The target is NusB, a transcription antitermination protein from Pseudomonadota. The site spans several helices and neighbouring loops, mixing hydrophobic side chains with charged and polar ones.

Target sequence: MSAAERSTPLDKSRSRRRLARELALKGVYQWLLTGHDLAAIEQQLAEEADFPHTDHLLMLELLRTAIRHADAFRAKLAPFSRRAITDLDPIEHAILLIAAAEFAGHPETNHRVIIDEAIELAKRYGADEGYKFVNGVLDRFAKRERAVEFTSRS

The starting design is a helical minibinder of 66 residues: NEIIEYLIELAKKLNHKEFHKELKKYLDELSKREAWIVAALMMSYMEEFKKERRKERRKERRKERR

In silico complex, binder last:
Amino acid sequence: MSAAERSTPLDKSRSRRRLARELALKGVYQWLLTGHDLAAIEQQLAEEADFPHTDHLLMLELLRTAIRHADAFRAKLAPFSRRAITDLDPIEHAILLIAAAEFAGHPETNHRVIIDEAIELAKRYGADEGYKFVNGVLDRFAKRERAVEFTSRS
Amino acid sequence: NEIIEYLIELAKKLNHKEFHKELKKYLDELSKREAWIVAALMMSYMEEFKKERRKERRKERRKERR
């Protein structure tokens, strides 16, 4: 069997969703810095080299939900953060908003996946040790938002 | 380019809030496409900065153990 036959639809789907979260991060970060409207941000994302390879529906839903409901998500995240959410590094701020959006809109995605992907983005782009902060906030947030995932039941 | 190097030097000197305020002012002077590119480059800088700090900490731990 050739190497090409070892690439599965599940592997491609996971790669597309990972890229969707990364592109959503770029968009939310831009929004935090500039306040450009959502249509302009979506237009810029459509011109990214990686855009053809992403899960477009996930990317757009994460971006739109994070920006549209940012104040509500900030309020929900605030009890788990020692610092005001608005005082955070903009990368970590954007990661938290995107994760909150995924928790709200994608009950089919287990909290461990959402948190692990957020941590990887924080390690790559965030402040030193910022991934520990992101992990701590999201662990507590997930226990509230996904209580069913933490119980021993069938 | 010199503009990115300027912003990188500000990031080293300013705290998070002050740098972000200055970055926002600079981005407001740019077209939407240029602002996108500069912001994306600052994201890439964060990754490179972390690599350099990890190298520096490793050297410091070696000196501390001597």
């Amino acid at each position: 069997m050739s190497a090409a036959e070892r690439s599965t639809p599940l592997d491609k789907s996971r790669s597309r969703r990972r890229l969707a979260r990364e592109l959503a991060l770029k968009g939310v970060y831009q929004w935090l810095l500039t306040g450009h409207d959502l249509a302009a941000i979506e237009q810029q994302l459509a011109e990214e080299a990686d855009f053809p390879h992403t899960d477009h529906l996930l990317m757009l839903e994460l971006l739109r939900t994070a920006i549209r409901h940012a104040d509500a998500f900030r309020a929900k995240l605030a009890p788990f953060s020692r610092r005001a959410i608005t005082d955070l590094d903009p990368i970590e701020h954007a990661i938290l908003l995107i994760a909150a959006a995924e928790f709200a809109g994608h009950p089919e995605t287990n909290h461990r996946v959402i948190i692990d992907e957020a941590i990887e983005l924080a390690k790559r782009y965030g402040a030193d040790e910022g991934y520990k902060f992101v992990n701590g906030v999201l662990d507590r947030f997930a226990k509230r938002e996904r209580a069913v995932e933490f119980t021993s039941r069938s | 380019n010199e503009i990115i190097e300027y912003l990188i030097e500000l990031a080293k000197k300013l705290n998070h809030k002050e740098f972000h305020k200055e970055l926002k002012k600079y981005l407001d002077e740019l077209s939407k496409r240029e602002a996108w590119i500069v912001a994306a480059l600052m994201m890439s800088y964060m990754e490179e900065f972390k690599k350099e700090r990890r190298k520096e900490r490793r050297k410091e731990r070696r000196k501390e153990r001597r």

All structures and outcomes here come from prediction, not from measurement. Each round alters the working design, the best so far, and its swaps carry forward only if they improve on it.

Binder Arg33 hydrogen-bonds to target Gln44 and pairs with target Glu47, while binder Glu47 rests against target Arg124. Does swapping arginine 33 to glutamine and glutamate 47 to valine make the binder stick better?

No, predicted binding worsens. Gln33 only grazes target Gln44, Val47 meets target Arg124 and Tyr125, and binder Lys50 loses its salt bridge to target Asp128. The lost polar contacts may explain this, though neither swap is tested alone.

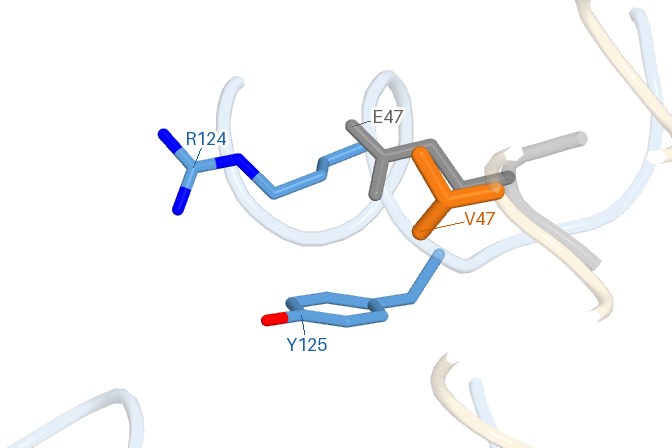
Glutamate 47 to valine, with the old side chain gray, the new one orange, and target Arg124 and Tyr125 blue. Here and below, any dashes link polar atoms that lie close in one sampled model; the text goes by what most predictions agree on, which may be fewer bonds.

Binder Leu27 lies against target Leu33 and Thr34, and binder Ala39 brushes target Tyr29, Gln30 and Leu33. With leucine 27 to valine and alanine 39 to serine, does the binder hold on as well as before?

No, it is predicted to hold less well. Val27 reaches target Thr34 but not Leu33, while Ser39 keeps alanine's light contacts. Reduced hydrophobic cover or a poorly accommodated hydroxyl could be responsible.

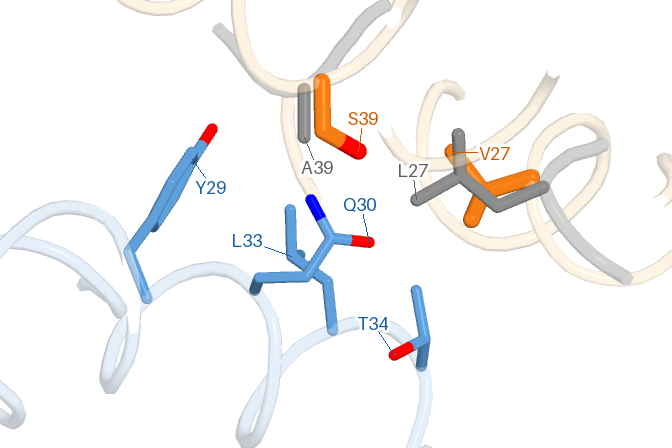
Alanine 39 to serine and leucine 27 to valine, beside target Tyr29, Gln30, Leu33 and Thr34.

Binder Ala39 sits near target Tyr29, Gln30 and Leu33, and binder Arg53 forms a salt bridge with target Asp128. Would alanine 39 to glutamate and arginine 53 to lysine leave binding unaffected?

No, predicted binding drops sharply, and no reliable pose emerges. Since lysine preserves the charge at 53, the likelier cause is a carboxylate in the confined space at 39, but the pair cannot establish that.

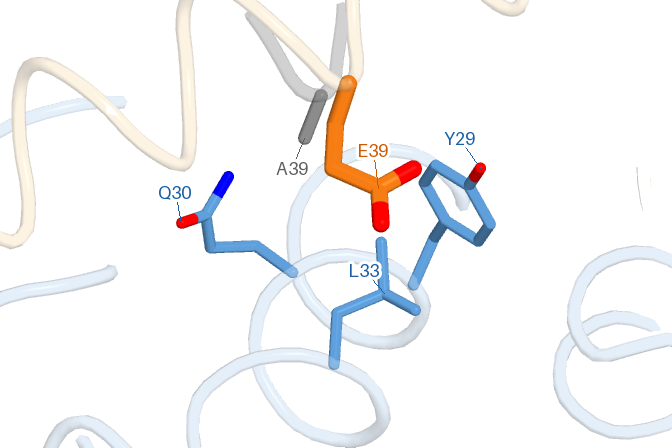
Alanine 39 to glutamate, laid onto the earlier pose beside target Tyr29, Gln30 and Leu33.

Binder Met43 nestles among target Leu25, Lys26, Tyr29, Ile91 and Tyr125. Does methionine 43 to tyrosine make the binder stick better?

No, modelled binding is far worse, and the binder cannot be placed with confidence. This largely hydrophobic pocket probably accommodates a flexible chain more easily than a rigid ring tipped with a hydroxyl.

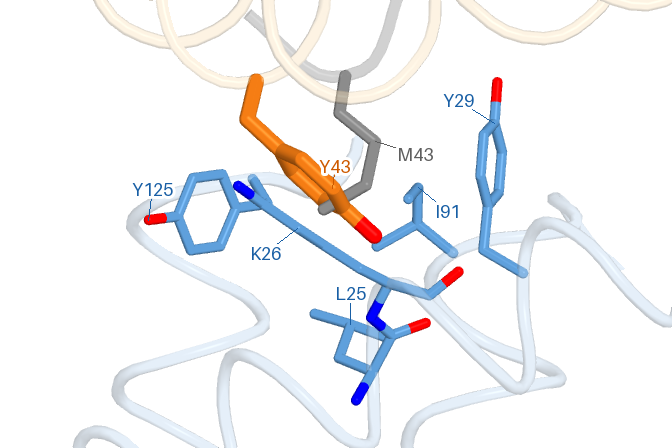
Methionine 43 to tyrosine, among target Leu25, Lys26, Tyr29, Ile91 and Tyr125.

Binder His16 touches Asp89 in a target loop. Does the histidine 16 to aspartate variant still hold on as well?

Yes, about as well in the prediction, so the starting design stays. Asp16 puts a negative charge near target Asp89, and the contacts do not explain why this costs so little. Surrounding water may screen the repulsion.

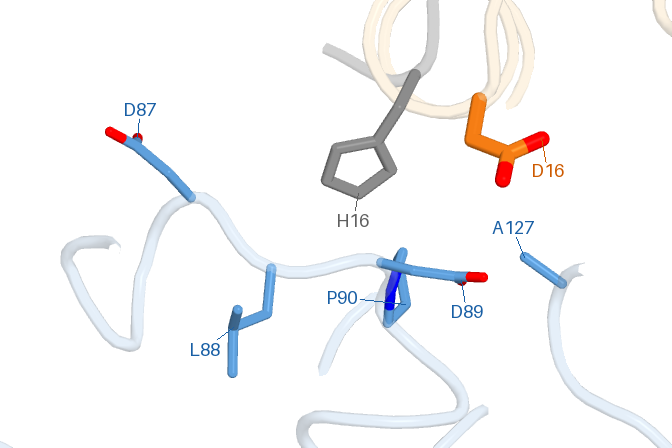
Histidine 16 to aspartate, near target Asp87, Asp89, Pro90 and Ala127.

Ala40, on the binder's third helix, makes no lasting contact with the target. Is it true that alanine 40 to methionine would leave binding unaffected?

No, predicted binding rises, and Met40 joins the working design. It reaches target Lys26. Although lysine ends in a charge, its stem is hydrocarbon, which plausibly gives methionine a nonpolar surface to lie along.

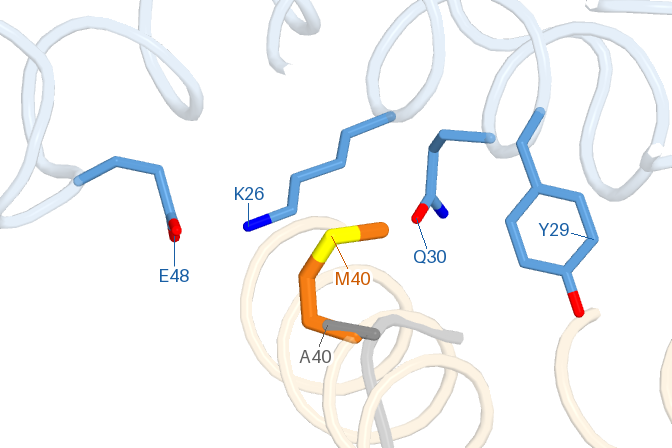
Alanine 40 to methionine, near target Lys26, Tyr29, Gln30 and Glu48.

Next door, binder Ala39 has only glancing contact with target Tyr29, Gln30 and Leu33. Does alanine 39 to phenylalanine make the binder stick better?

No, it makes computed binding far worse. Phe39 presses against target Lys26, Tyr29 and Gln30, but binder Trp36 loses target Gly27, binder Met43 loses target Leu25, and binder Arg33 loses its hydrogen bond to target Gln44. The ring seems to wedge its neighbours out of place.

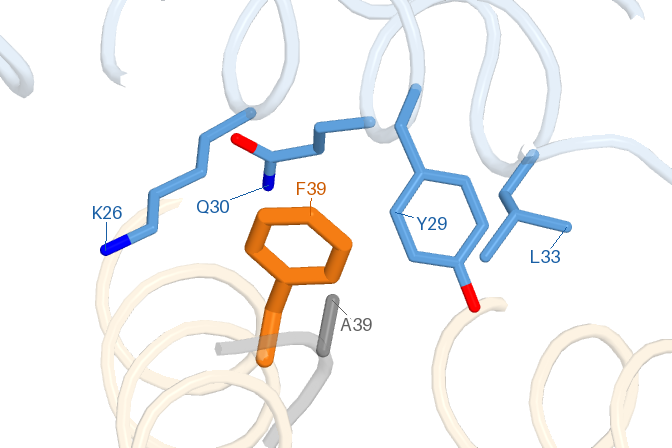
Alanine 39 to phenylalanine, beside target Lys26, Tyr29, Gln30 and Leu33.

On the binder's second helix, Lys24 and Leu27 both touch target Leu33, and Leu27 also meets target Thr34. With lysine 24 to glutamate and leucine 27 to glutamine, does the binder hold on as well?

No, it is expected to hold far less well, and no dependable pose is found. An acid and an amide probably make poor cover for target Leu33, though their effects cannot be separated.

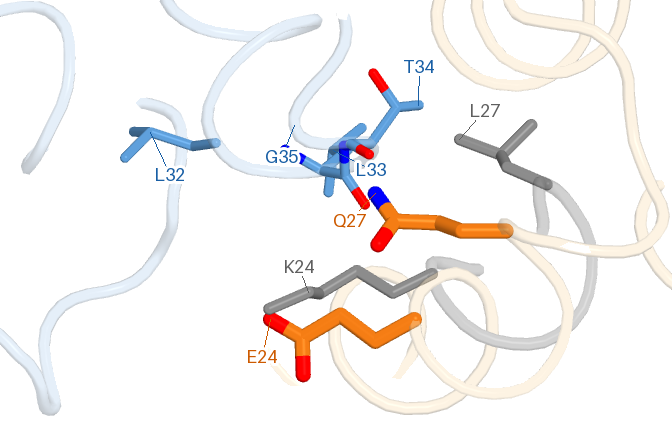
Leucine 27 to glutamine and lysine 24 to glutamate, laid onto the earlier pose beside target Leu32, Leu33 and Thr34.

Binder Trp36 lies among target Lys26, Gly27, Gln30, Gln44, Leu45 and Glu48, donating a hydrogen bond to that glutamate. Would tryptophan 36 to asparagine leave binding unaffected?

No, predicted binding falls steeply. Asn36 touches target Gln30 and hydrogen-bonds to target His36, but tryptophan's other contacts vanish. A small amide presumably cannot fill the space the broad indole ring occupies.

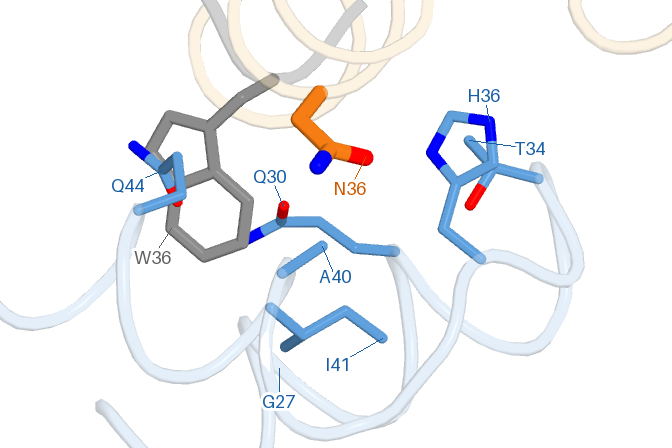
Tryptophan 36 to asparagine, near target Gly27, Gln30, His36 and Gln44.

Binder Lys50 runs along target Lys123 and Arg124, hydrogen-bonds to the target backbone at Lys123 and Gly126, and pairs with target Asp128. Does lysine 50 to tyrosine make the binder stick better?

No, modelled binding stays roughly where it is, and the swap is not kept. Tyr50 lies against target Tyr125, Gly126 and Ala127, while binder Arg54 picks up a hydrogen bond to the backbone of target Lys123. These gains may offset the lost polar contacts.

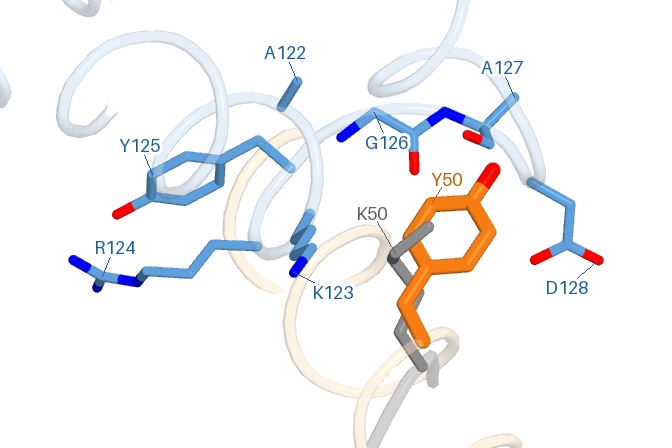
Lysine 50 to tyrosine, beside the target stretch from Ala122 to Asp128.

This round returns to binder Met43, in its pocket of target Leu25, Lys26, Tyr29, Ile91 and Tyr125. Does the methionine 43 to serine variant still hold on as well?

No, its predicted hold is weaker. Ser43 touches target Lys26 and hydrogen-bonds to target Gln30, and the pose shifts, with the binder's second helix losing contacts at target Leu33 and Thr34. Serine is probably too short and polar to fill the pocket.

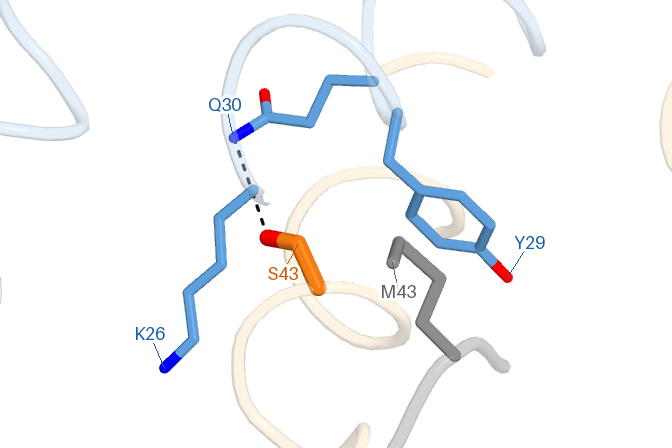
Methionine 43 to serine, with the old binder laid onto the new pose beside target Lys26, Tyr29 and Gln30.

Binder Met43 occupies that same pocket, while binder Lys50 engages target Lys123, Arg124, Gly126 and Asp128. Is it true that methionine 43 to proline and lysine 50 to arginine would leave binding unaffected?

No, computed binding drops greatly, leaving no trustworthy pose. Proline could both vacate the pocket and distort the helix, since it lacks a backbone amide hydrogen. A contribution from arginine cannot be excluded.

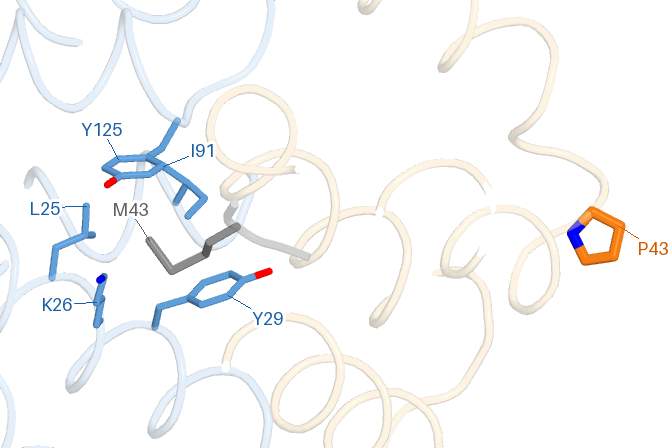
Methionine 43 to proline, laid onto the earlier pose among target Leu25, Lys26, Tyr29, Ile91 and Tyr125.

Binder Ala35 skims target Gln30, Thr34 and His36. Does alanine 35 to leucine make the binder stick better?

No, predicted binding is far worse, and the binder's placement becomes uncertain. As at position 39, alanine's light contact may mark a close approach with little room for anything larger.

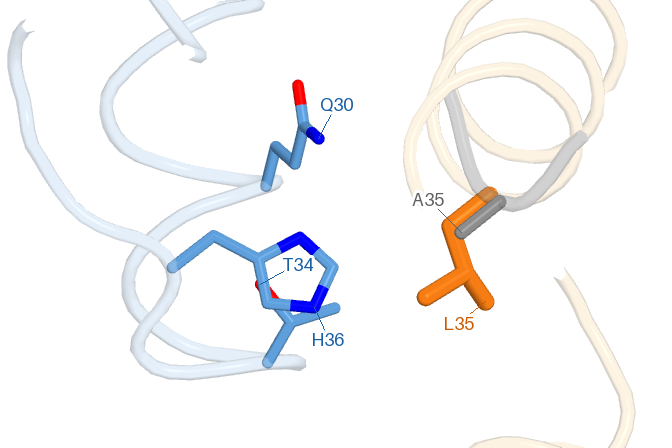
Alanine 35 to leucine, beside target Gln30, Thr34 and His36.

Binder Lys50 still touches target Arg124, bonds to the target backbone at Lys123 and Gly126, and pairs with target Asp128. Does the lysine 50 to asparagine variant hold on as well as before?

Yes, and far better in the prediction, so Asn50 enters the working design. It gives up the salt bridge but hydrogen-bonds to the backbone of target Lys123, Arg124 and Gly126. Its short amide, both donor and acceptor, likely suits the backbone exposed where this target helix ends. Binder Met46 also gains contact with target Ile91, and binder Arg54 bonds to the backbone of target Lys123.

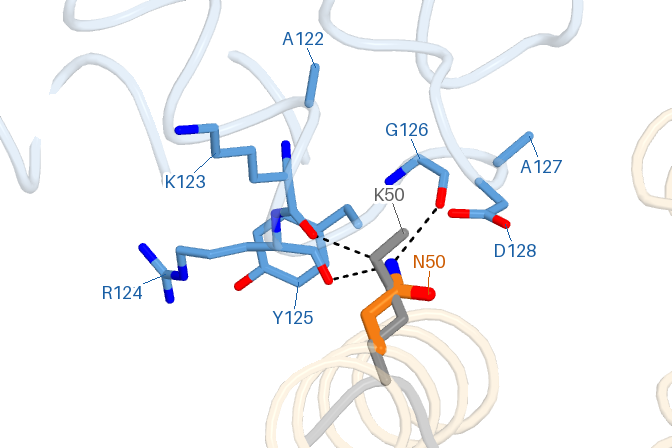
Lysine 50 to asparagine, beside the target stretch from Ala122 to Asp128.

Binder His20 now hydrogen-bonds to target Tyr29 and Asp89 and touches target Pro90, while binder Trp36 keeps its seat among target Lys26, Gly27, Gln30, Gln44, Leu45 and Glu48. Would histidine 20 to valine and tryptophan 36 to histidine leave binding unaffected?

Yes, predicted binding is essentially unaffected, and neither swap is kept. Val20 meets target Leu33 and Pro90. Binder His36 hydrogen-bonds to the target's own His36 and contacts target Gln30, Ala40, Ile41 and Gln44. An aromatic ring may preserve packing that asparagine cannot, although Val20 could be masking a loss.

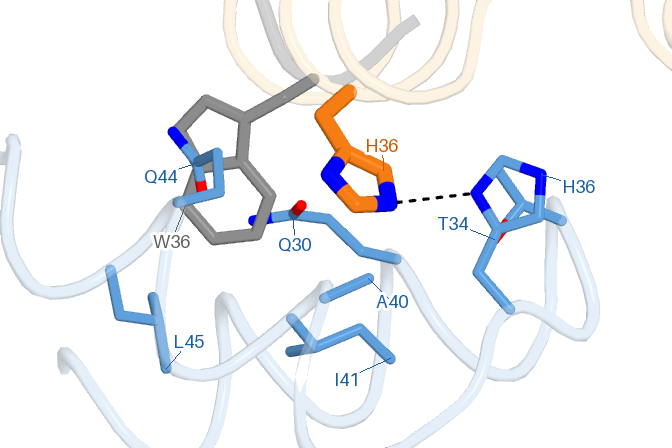
Tryptophan 36 to histidine, near target Gln30, His36, Ala40, Ile41 and Gln44.

Binder Lys32 leans on target His36 and Ala40. Does lysine 32 to proline make the binder stick better?

No, modelled binding hardly moves, and lysine stays. Pro32 retains the contact with target His36. This position appears to lie near the start of the binder's third helix, where proline is generally easier to accommodate than in the middle.

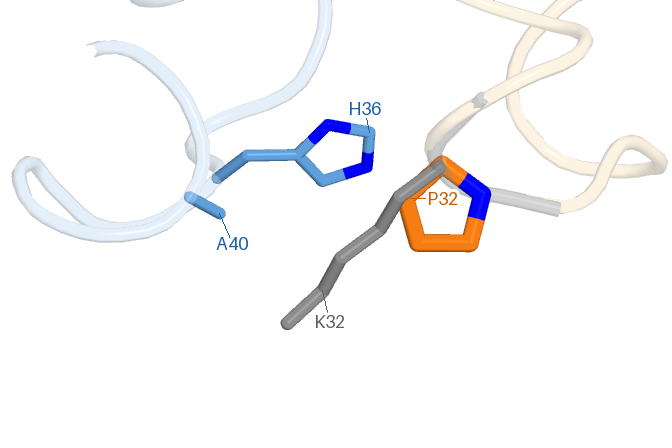
Lysine 32 to proline, beside target His36 and Ala40.

Binder Leu23 touches target Leu33, whereas binder Met42 has no consistent partner on the target. With leucine 23 to phenylalanine and methionine 42 to phenylalanine, does the binder hold on as well?

Yes, it is predicted to hold even better, and both swaps join the working design. Phe23 covers target Leu33 and Thr34, and Phe42 meets target Ile91. Binder Met43 and Met46 relinquish that isoleucine, with Met46 now touching target Tyr125. The rings plausibly improve hydrophobic packing, but the credit belongs to the pair.

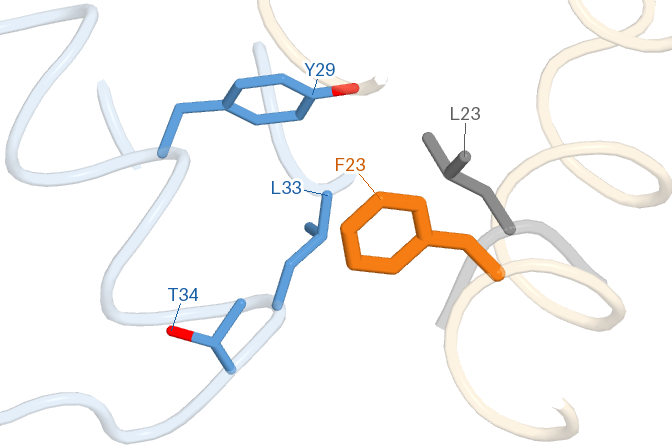
Leucine 23 to phenylalanine, beside target Tyr29, Leu33 and Thr34.

Binder Tyr45 makes no sustained contact with the target. Is it true that tyrosine 45 to glycine would leave binding unaffected?

No, computed binding drops. Gly45 has no steady partner either, yet contacts rearrange elsewhere: binder His16 trades its hydrogen bond with target Asp89 for one to the backbone of target Asp87, and binder His20 loses its bond to target Tyr29. Glycine may loosen the helix or remove packing within the binder.

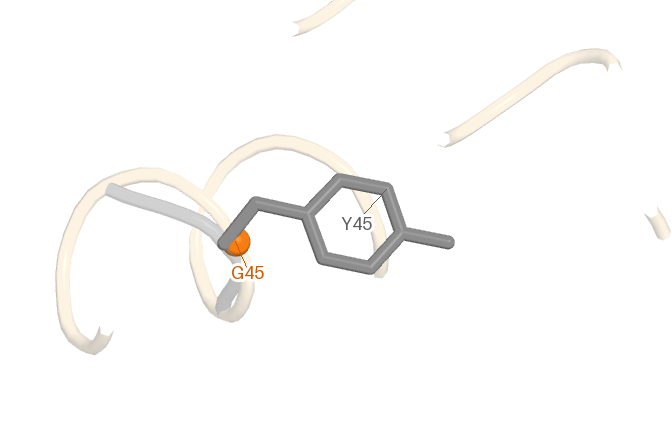
Tyrosine 45 to glycine, with no target residue close enough to be drawn.

Binder Lys24 now only brushes target Leu32 and Leu33, while binder Asn50 bonds to the backbone of target Lys123, Arg124 and Gly126. Does swapping lysine 24 to arginine and asparagine 50 to threonine make the binder stick better?

No, predicted binding is far worse. Arg24 gains hydrogen bonds to the backbone of target Leu32 and Leu33, but Thr50 bonds only to target Gly126, and binder His20 parts from target Tyr29. Losing asparagine's network is a likely cause, though this round does not isolate it.

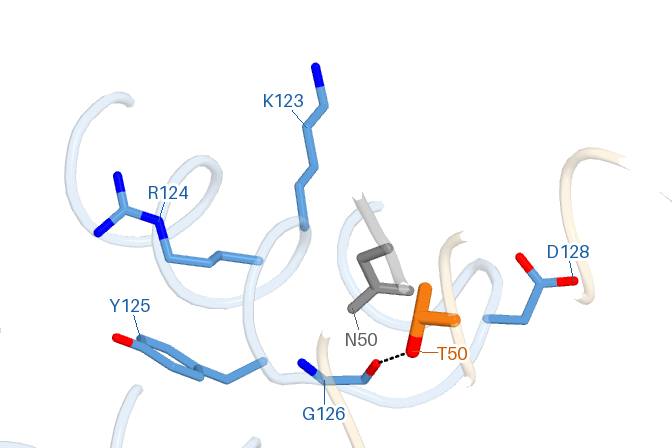
Asparagine 50 to threonine, beside target Lys123, Arg124, Tyr125, Gly126 and Asp128.

The best design overall carries leucine 23 to phenylalanine, alanine 40 to methionine, methionine 42 to phenylalanine and lysine 50 to asparagine. It is predicted to bind far better than the start, with a confidently modelled interface.

Final sequence: NEIIEYLIELAKKLNHKEFHKEFKKYLDELSKREAWIVAMLFMSYMEEFNKERRKERRKERRKERR

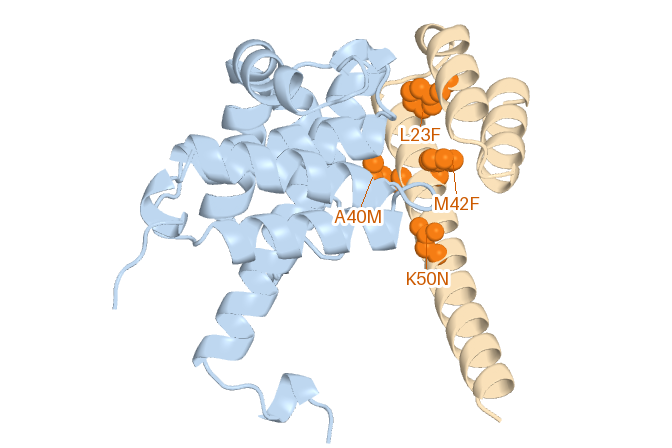
The whole final complex, with the target pale blue, the binder pale orange, and side chains that differ from the start as orange spheres.

The predictions favor a binder whose third helix carries most of the interface. Position 43 suits a flexible hydrophobic methionine among target Leu25, Lys26, Tyr29 and Tyr125. Position 36 suits an aromatic ring beside target Gln30 and Gln44, either tryptophan or possibly histidine. Methionine at 40 adds contact with target Lys26, and asparagine at 50, bonding to the target backbone at Lys123, Arg124 and Gly126, gives the largest predicted gain.

Around that core, they favor hydrophobic cover for target Leu33, Thr34 and Ile91, supplied by binder Leu27 and the phenylalanine pair at 23 and 42. Binder Arg33 bonds to target Gln44, and binder Arg53 and Arg57 pair with target Asp128, though none is tested alone. Binder positions 16 and 32 tolerate the swaps tried.

Within the binder, the predictions argue against enlarging Ala35 or Ala39, putting tyrosine or serine at 43, shrinking 36 to asparagine, or placing glycine at 45, even though it lies off the interface. Paired swaps also cast doubt on proline at 43, threonine at 50, and shorter or polar side chains at 27.